# Designing a minibinder against pyruvate ferredoxin oxidoreductase

Let us begin with a tyrosine. It sat on a strand of our target, bacterial pyruvate ferredoxin oxidoreductase, beside a helix offering a leucine, an isoleucine and a glutamate.

Here was the target: MKEIRIHGRGGQGSLVLAQFMAIAALEDGKYGQAFPFLGGGGERRGKPIVAFCRLSGAPIRRRSRVAEPDYVIVQDPTILEELDVLEGMRLGGTVLINTEKEIDSLKSNERPAAIYTISADSLARKILGRPIINTALLGAFAALTEEISLDAALKAVRSKFPGSMGEKNAELVSESYRRIMEKTS

And here was the starting minibinder: MSKEDKKLYEFLEPIIIEIHLIAQNADDDDKKKLKKILKKVEKIVKKYNFKSLEKKVKLTKKLL

Co-folded model of the target and the binder:
Amino acid sequence: MKEIRIHGRGGQGSLVLAQFMAIAALEDGKYGQAFPFLGGGGERRGKPIVAFCRLSGAPIRRRSRVAEPDYVIVQDPTILEELDVLEGMRLGGTVLINTEKEIDSLKSNERPAAIYTISADSLARKILGRPIINTALLGAFAALTEEISLDAALKAVRSKFPGSMGEKNAELVSESYRRIMEKTS
Amino acid sequence: MSKEDKKLYEFLEPIIIEIHLIAQNADDDDKKKLKKILKKVEKIVKKYNFKSLEKKVKLTKKLL
Repeated sequence: MKEIRIHGRGGQGSLVLAQFMAIAALEDGKYGQAFPFLGGGGERRGKPIVAFCRLSGAPIRRRSRVAEPDYVIVQDPTILEELDVLEGMRLGGTVLINTEKEIDSLKSNERPAAIYTISADSLARKILGRPIINTALLGAFAALTEEISLDAALKAVRSKFPGSMGEKNAELVSESYRRIMEKTS
Repeated sequence: MSKEDKKLYEFLEPIIIEIHLIAQNADDDDKKKLKKILKKVEKIVKKYNFKSLEKKVKLTKKLL
């Protein structure tokens, strides 16, 4: 079982990204559990919020918050100045950050993490004409982690967005996947 | 697949996906309701031989 914590702001769709991962897991014949963190004041627009996803080959019975993630996704890089996004992260964990900036390291309490970045806002504007970043982050997560397949990620966005919007979102998934593959090859 | 079969597939797929997402976090009462709905959907999926949707139904049944 793999556990993911998603850091975003109100209105950025952190739960929606977790749900895309769960849909992609279903397309791969796996199980995905997507749920929000409800214990904070982060439900307000513009405030830091958290969503969770669990991925497994078997039905998921755990209901607790994700305290020790294998993967962390940061939707909004301004959160890095407000929160320790590495908190509780498992050793050898991986962080994916939506940012235009190069990030060599994150200061943390001696928790090593592999750090990857993707310019999801730029890619979404180029391909969709809008800054809708979740499908870009889904493609990047698939390439980075292999927890979900590229084919599953493509099916997930096409099931959510029919017609030409589905094809543009599929293009965004593919491009973000390719960009992460270039960083990891 | 006929044009009519494709429309039915596209109607059923998001319903099955939504049932699956809800089932992951559902309580016992809601699971009973979802199980009844899913049984009706399964009959249609089998009738039209929608194998990809039948796979999703089988996975979802394990949650209920």

Every structure and outcome that follows was computed, and none was checked by experiment.

That tyrosine, Tyr31, was surrounded by His20 from the binder's first helix and Leu59, Lys62 and Leu63 from its third. Binder Ile17 and Leu21 leaned on target Ile23, while binder Lys56 lay against target Leu26 and formed a salt bridge with Glu27. From a binder loop, Gln24 and Asn25 reached the target strand between Gly32 and Ala34. Each variant was made from the best design so far, the incumbent, and compared with it.

1. It was asparagine 25 to leucine and leucine 59 to phenylalanine that came first, and predicted binding worsened greatly. Binder residue 25 traded its hydrogen bond to the backbone of target Ala34 for contact with Gln33 and Phe35 and a backbone bond to Arg63. Binder Phe59 still covered target Leu26 and Tyr31, but lost the backbone hydrogen bond to Tyr31. The ring may have fitted poorly, though neither substitution was tested alone.

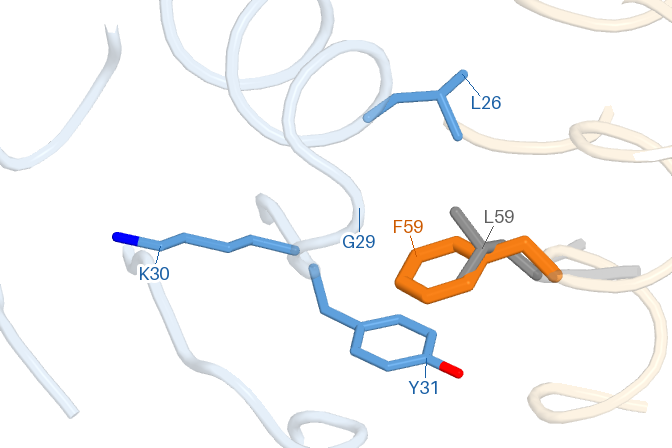
Leucine 59 to phenylalanine, with the old side chain gray, the new one orange, and target Leu26, Gly29, Lys30 and Tyr31 blue. The close-ups each come from a single predicted structure, whose polar contacts are dashed; the discussion ignores those that don't recur across predictions.

2. The consequence of glutamate 13 to glycine, asparagine 25 to aspartate and leucine 59 to phenylalanine was much weaker predicted binding. The binder could not be placed reliably on the target. Phe59 was again a suspect, but flexible glycine might also have loosened the first helix.

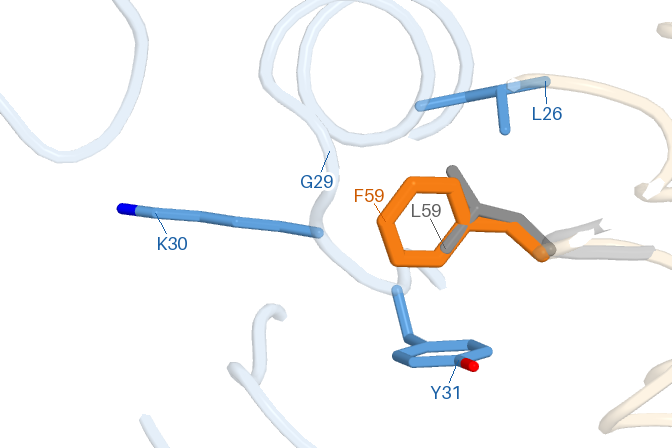
Leucine 59 to phenylalanine beside target Leu26, Gly29, Lys30 and Tyr31.

3. For lysine 56 to serine, lysine 62 to arginine and leucine 63 to isoleucine, all in the third helix, predicted binding headed sharply downward. No dependable complex emerged. Serine was probably too short to reach target Leu26, and it had no charge to offer Glu27, although the two substitutions beside target Tyr31 may have contributed.

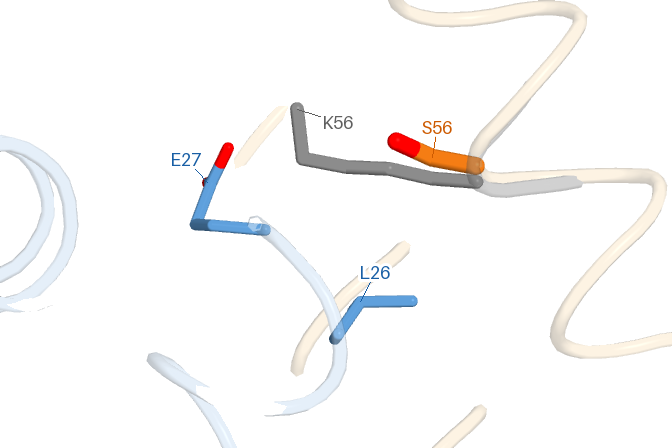
Lysine 56 to serine, overlaid on the earlier pose, with target Leu26 and Glu27.

4. Binding was evaluated for glutamate 13 to lysine and glutamine 24 to proline, which hurt it badly in the prediction. Binder Lys13 turned a like-charge encounter with target Glu27 into a salt bridge. Binder Pro24 kept target Gln33 and gained a backbone bond to Arg63, but left Gly32. Meanwhile, target Tyr31 lost its contact with binder His20 and its hydrogen bond with Leu59. Perhaps proline's rigid backbone displaced the neighboring contacts.

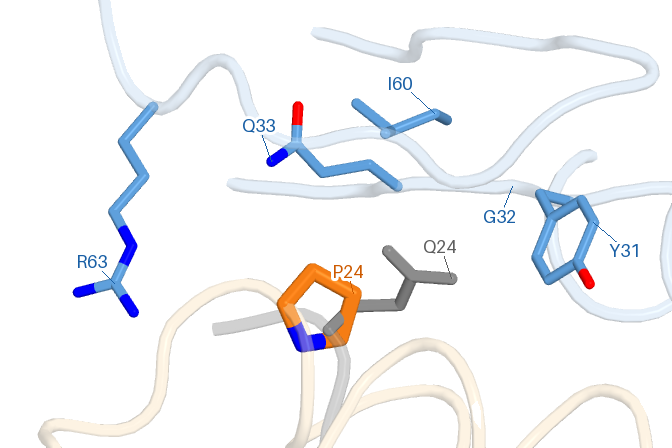
Glutamine 24 to proline among target Tyr31, Gly32, Gln33, Ile60 and Arg63.

5. When isoleucine 17 to proline, lysine 56 to tyrosine and leucine 63 to isoleucine were applied, binding was predicted to fall steeply. There was no trustworthy arrangement to inspect. Proline lacks the amide hydrogen a helix needs, so it may have distorted the segment facing target Ile23, while tyrosine could not replace the salt bridge to target Glu27.

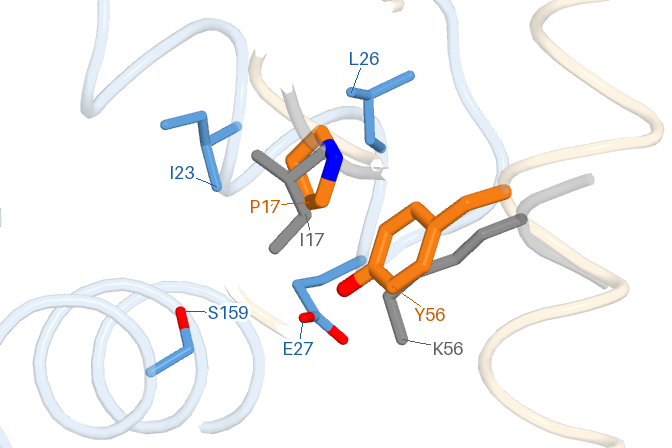
Lysine 56 to tyrosine and isoleucine 17 to proline, with target Ile23, Leu26, Glu27 and Ser159.

6. It was glutamate 13 to histidine, alanine 26 to glutamate and lysine 62 to methionine that came next, and modelled binding worsened. Target Glu27 gained a hydrogen bond from binder His13 and packing from Lys56. Binder Met62 still rested on target Tyr31, and loop residue 26 still only grazed target Arg63. These contacts did not explain the decline.

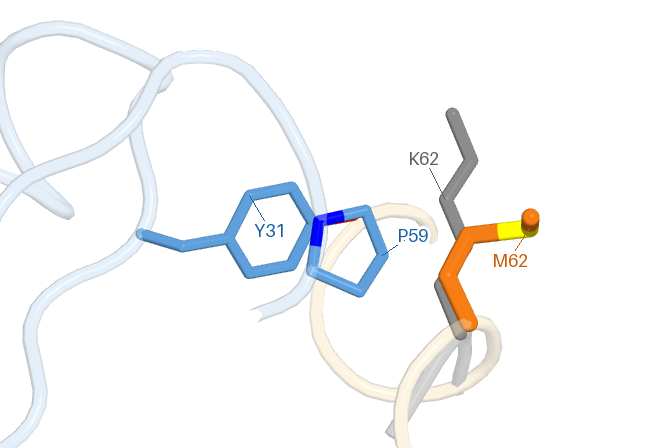
Lysine 62 to methionine beside target Tyr31 and Pro59.

7. The consequence of asparagine 25 to glutamate, leucine 59 to isoleucine and leucine 63 to phenylalanine was roughly preserved binding in the model. Binder Ile59 kept leucine's packing partners without the backbone bond to target Tyr31, and binder Phe63 stayed on that tyrosine while exchanging target Pro59 for Gly32 and Gln33. Binder residue 25 lost its hydrogen bond, but Gln24 now bonded to the target backbone at Gly32 and Ala34, and binder Glu18 paired with target Lys160. Gains and losses may have cancelled, and the starting design remained the incumbent.

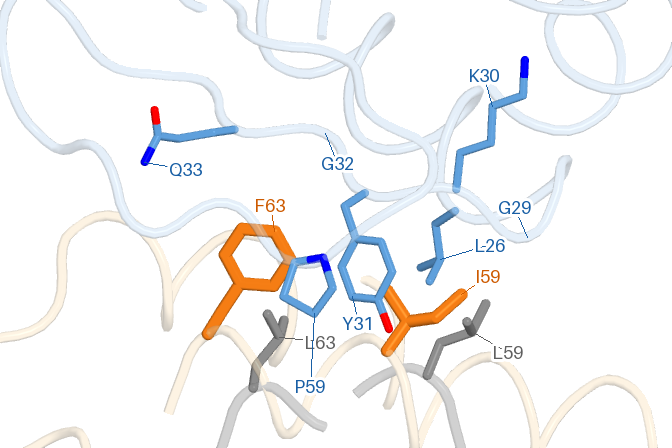
Leucine 59 to isoleucine and leucine 63 to phenylalanine, with target Leu26, Tyr31, Gly32, Gln33 and Pro59.

8. For histidine 20 to proline and lysine 56 to alanine, the predicted direction of binding was steeply downward. The model found no convincing placement. Both original side chains had touched target Leu26, so this pair plausibly uncovered that hydrophobic patch, besides removing a salt bridge and straining the first helix.

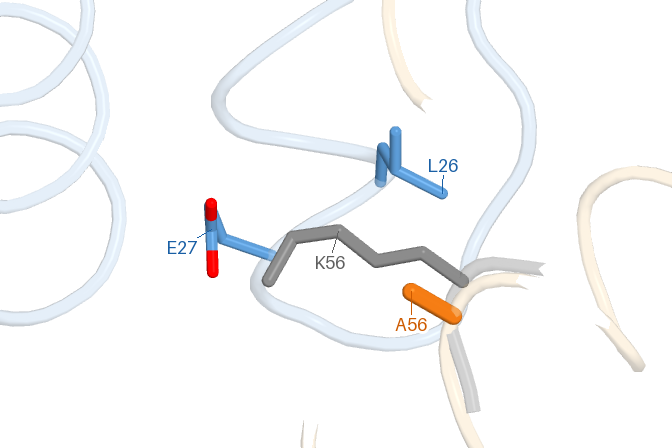
Lysine 56 to alanine, overlaid on the earlier pose, with target Leu26 and Glu27.

9. Binding was computed for glutamate 13 to tyrosine, glutamine 24 to histidine and leucine 63 to isoleucine, which neither helped nor hurt appreciably. Binder Tyr13 hydrogen-bonded to target Glu27 and touched Ser159. Binder His24 added contacts with target Tyr31 and Ile60 and bonded to the Gly32 backbone, while binder Ile63 exchanged target Pro59 for a backbone bond to Arg61. The extra contacts brought no clear advantage, and the incumbent stayed.

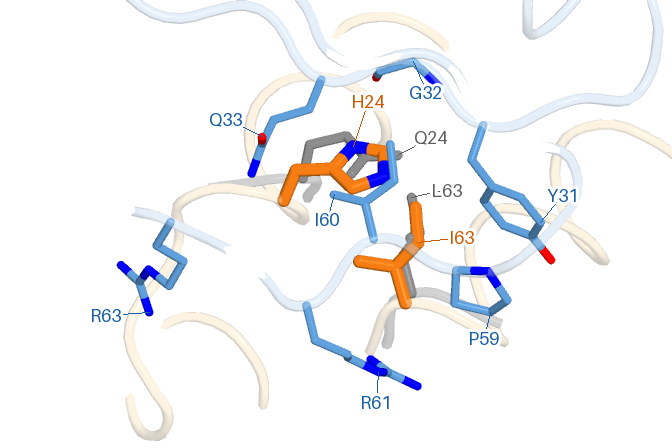
Glutamine 24 to histidine and leucine 63 to isoleucine, with target Tyr31, Gly32, Pro59, Ile60 and Arg61.

10. When histidine 20 to phenylalanine, isoleucine 22 to lysine and aspartate 27 to serine were applied, binding was predicted to rise. Binder Phe20 met target Leu26 and Tyr31 as histidine had, and binder Gln24 replaced its packing against target Gly32 with a hydrogen bond to that backbone. Binder residue 22 still made no lasting contact, and Ser27 merely brushed target Arg63. A more hydrophobic ring plausibly suited the leucine and tyrosine, though its effect was not isolated. All three substitutions passed into the new incumbent.

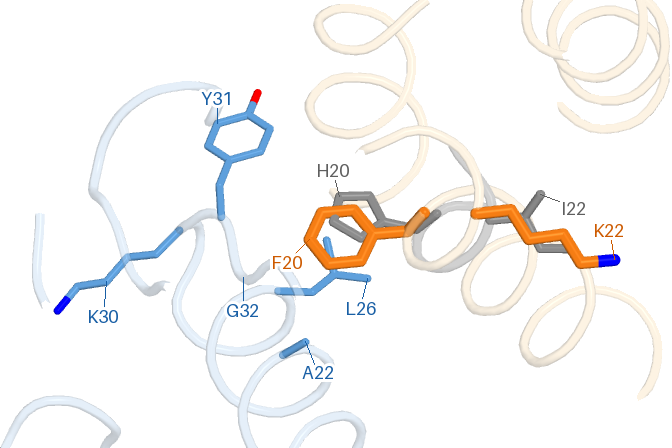
Histidine 20 to phenylalanine and isoleucine 22 to lysine, with target Ala22, Leu26, Lys30, Tyr31 and Gly32.

11. It was glutamine 24 to asparagine and lysine 56 to asparagine that followed, and predicted binding became far worse. The binder sat differently on the target. Its Asn24 had no stable partner, and its Asn56 bonded to the backbone of target Leu38, leaving Leu26 and Glu27. Both shorter side chains may have lacked the reach to hold the earlier arrangement.

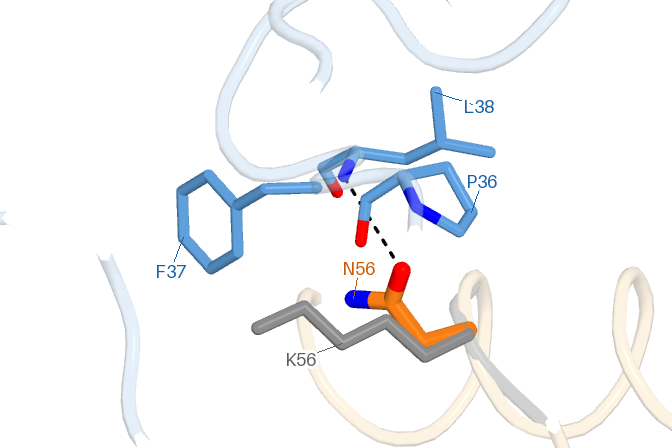
Lysine 56 to asparagine, with the old binder overlaid on the new pose, near target Pro36, Phe37 and Leu38.

12. The consequence of glutamate 13 to aspartate, asparagine 25 to lysine and lysine 62 to methionine was greatly weakened binding in the model. Binder Asp13 still faced target Glu27 with a like charge, Lys25 lost even asparagine's faint contacts, and Met62 added target Pro59. Binder Phe20 slid from target Tyr31 toward Ala22 and Ile23, and the backbone bonds from binder Ala26 to target Arg63 and from binder Leu59 to target Tyr31 disappeared. Together, these shifts suggested a looser hold on the strand.

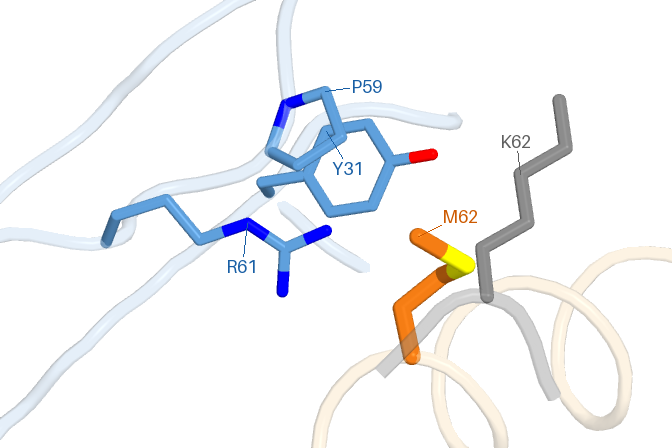
Lysine 62 to methionine near target Tyr31, Pro59 and Arg61.

13. For asparagine 25 to aspartate, alanine 26 to glutamine and leucine 63 to tyrosine, expected binding moved far downward. Binder Tyr63 lay against target Tyr31 and Ile60 and hydrogen-bonded to the Gly32 backbone. However, binder Asp25 and Gln26 only skimmed the surface, and the backbone bonds to target Arg63 and Tyr31 were again lost. Those losses together may have outweighed what the new tyrosine offered.

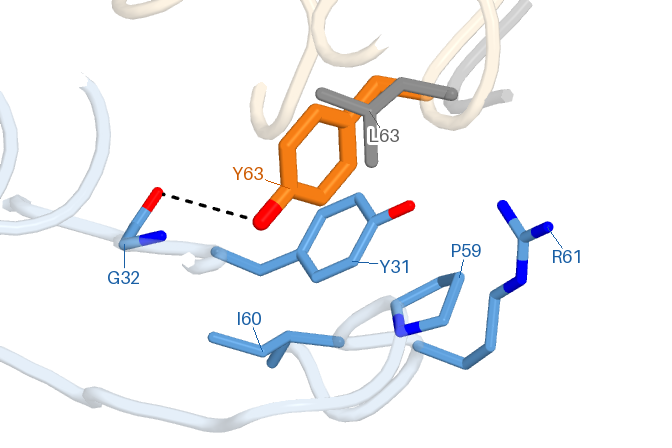
Leucine 63 to tyrosine among target Tyr31, Gly32, Pro59, Ile60 and Arg61.

14. Binding was modelled for leucine 21 to glutamine, lysine 31 to arginine and leucine 63 to phenylalanine, which hurt it severely. Binder Gln21 kept target Ile23 but exchanged contact with Gln19 for a hydrogen bond to Lys160. Binder Arg31, in the second helix, remained a positive charge near target Arg63. Both binder Phe20 and Phe63 lost contact with target Tyr31, and uncovering that ring may have been costly.

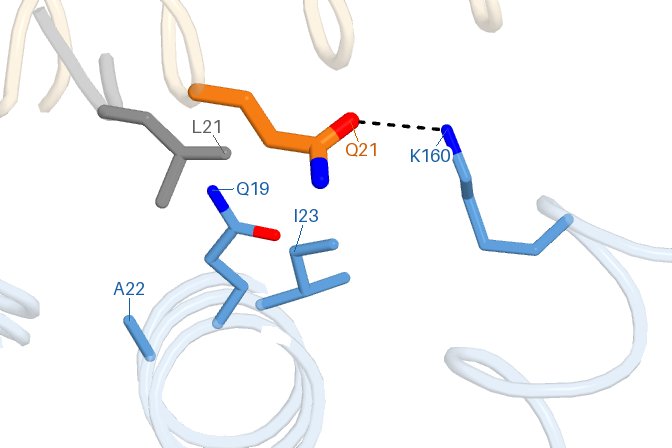
Leucine 21 to glutamine beside target Gln19, Ala22, Ile23 and Lys160.

15. When glutamine 24 to arginine, lysine 56 to aspartate and leucine 59 to aspartate were applied, binding was expected to drop a long way. No credible complex was found. In the old arrangement, binder Asp56 would probably have repelled target Glu27, and binder Asp59 would have buried a charge against target Leu26 and Tyr31.

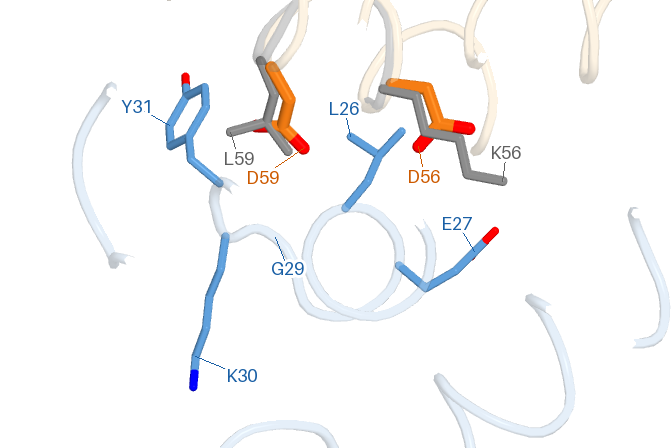
Leucine 59 to aspartate and lysine 56 to aspartate, overlaid on the earlier pose, with target Leu26, Glu27 and Tyr31.

16. It was phenylalanine 20 to leucine and leucine 59 to methionine that were tried next, and predicted binding worsened greatly. The binder's position became uncertain. Both original residues had rested against target Leu26 and Tyr31, and both replacements were hydrophobic too, which suggested that shape mattered at one or both positions.

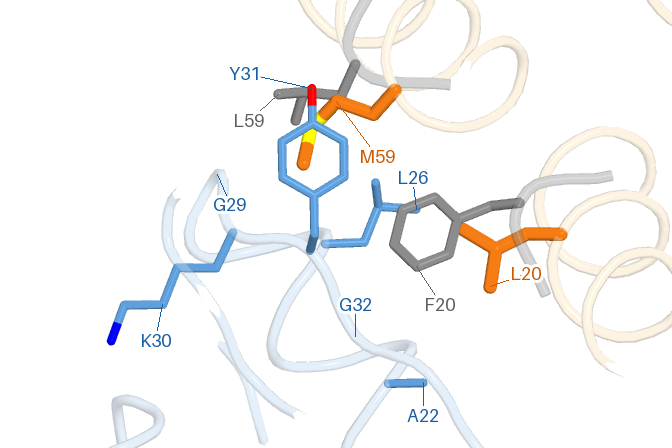
Leucine 59 to methionine and phenylalanine 20 to leucine, with target Ala22, Leu26, Gly29 and Tyr31.

17. The consequence of asparagine 25 to phenylalanine and leucine 34 to methionine was stronger predicted binding. Where asparagine had made only glancing contact, binder Phe25 settled against target Gln33, Phe35 and Arg63. Binder Phe20 gained target Gly32 and binder Leu59 gained target Lys30, although binder Ala26 lost its bond to target Arg63 and binder Leu63 left target Pro59. Residue 34, in the binder's second helix, had no lasting target contact before or after, so the new ring was the likelier cause, though it was not tested alone. Both substitutions were kept.

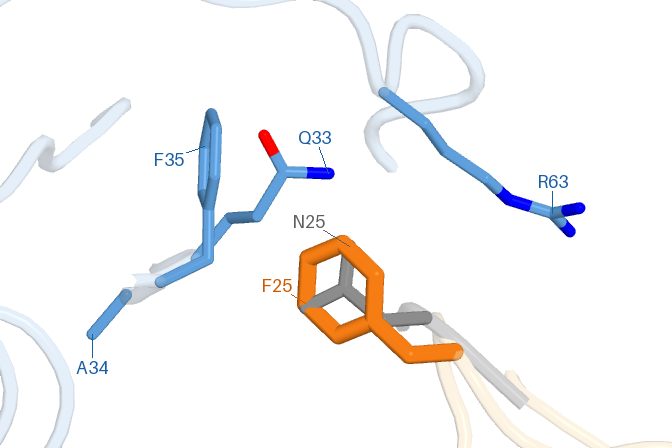
Asparagine 25 to phenylalanine beside target Gln33, Ala34, Phe35 and Arg63.

That variant was the best overall, carrying Phe20, Lys22, Phe25, Ser27 and Met34. Its interface was modelled with confidence, and it was predicted to bind better than the starting design.

Here was its sequence: MSKEDKKLYEFLEPIIIEIFLKAQFASDDDKKKMKKILKKVEKIVKKYNFKSLEKKVKLTKKLL

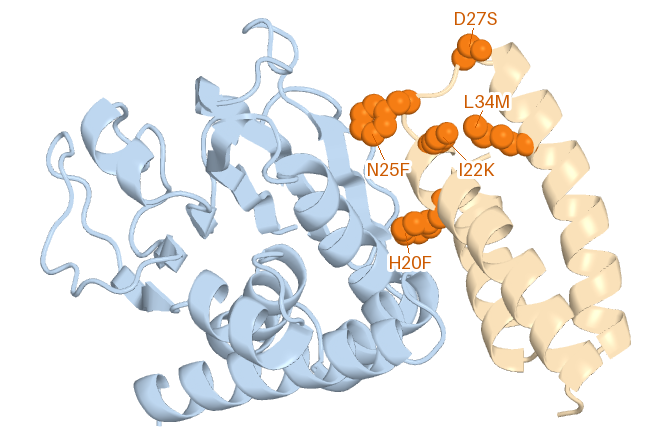
The whole final complex, with the target pale blue, the binder pale orange, and side chains that differ from the start as orange spheres.

So what did this target want? The predictions favored well-shaped hydrophobic cover for its Leu26 and Tyr31, supplied by binder Phe20 and Leu59, with Lys62 and Leu63 also against the tyrosine. Isoleucine at 59 was tolerated in one combination. Binder Ile17 and Leu21 provided nonpolar partners for target Ile23. At binder position 56, the preference appeared to be a long, positive side chain spanning target Leu26 and Glu27, since every variant that replaced the lysine fared far worse. In the binder's loop, the predictions favored a residue at 24 able to hydrogen-bond to the target's Gly32 backbone, such as glutamine or perhaps histidine, and an aromatic ring at 25 facing target Phe35 and Arg63.

The predictions went against variants with proline at binder positions 17, 20 or 24, with phenylalanine, methionine or aspartate at 59, or with Phe20 drawn away from target Tyr31. Giving target Glu27 a partner at binder position 13 never produced a better design. Because substitutions always came in groups, each of these preferences remained an inference.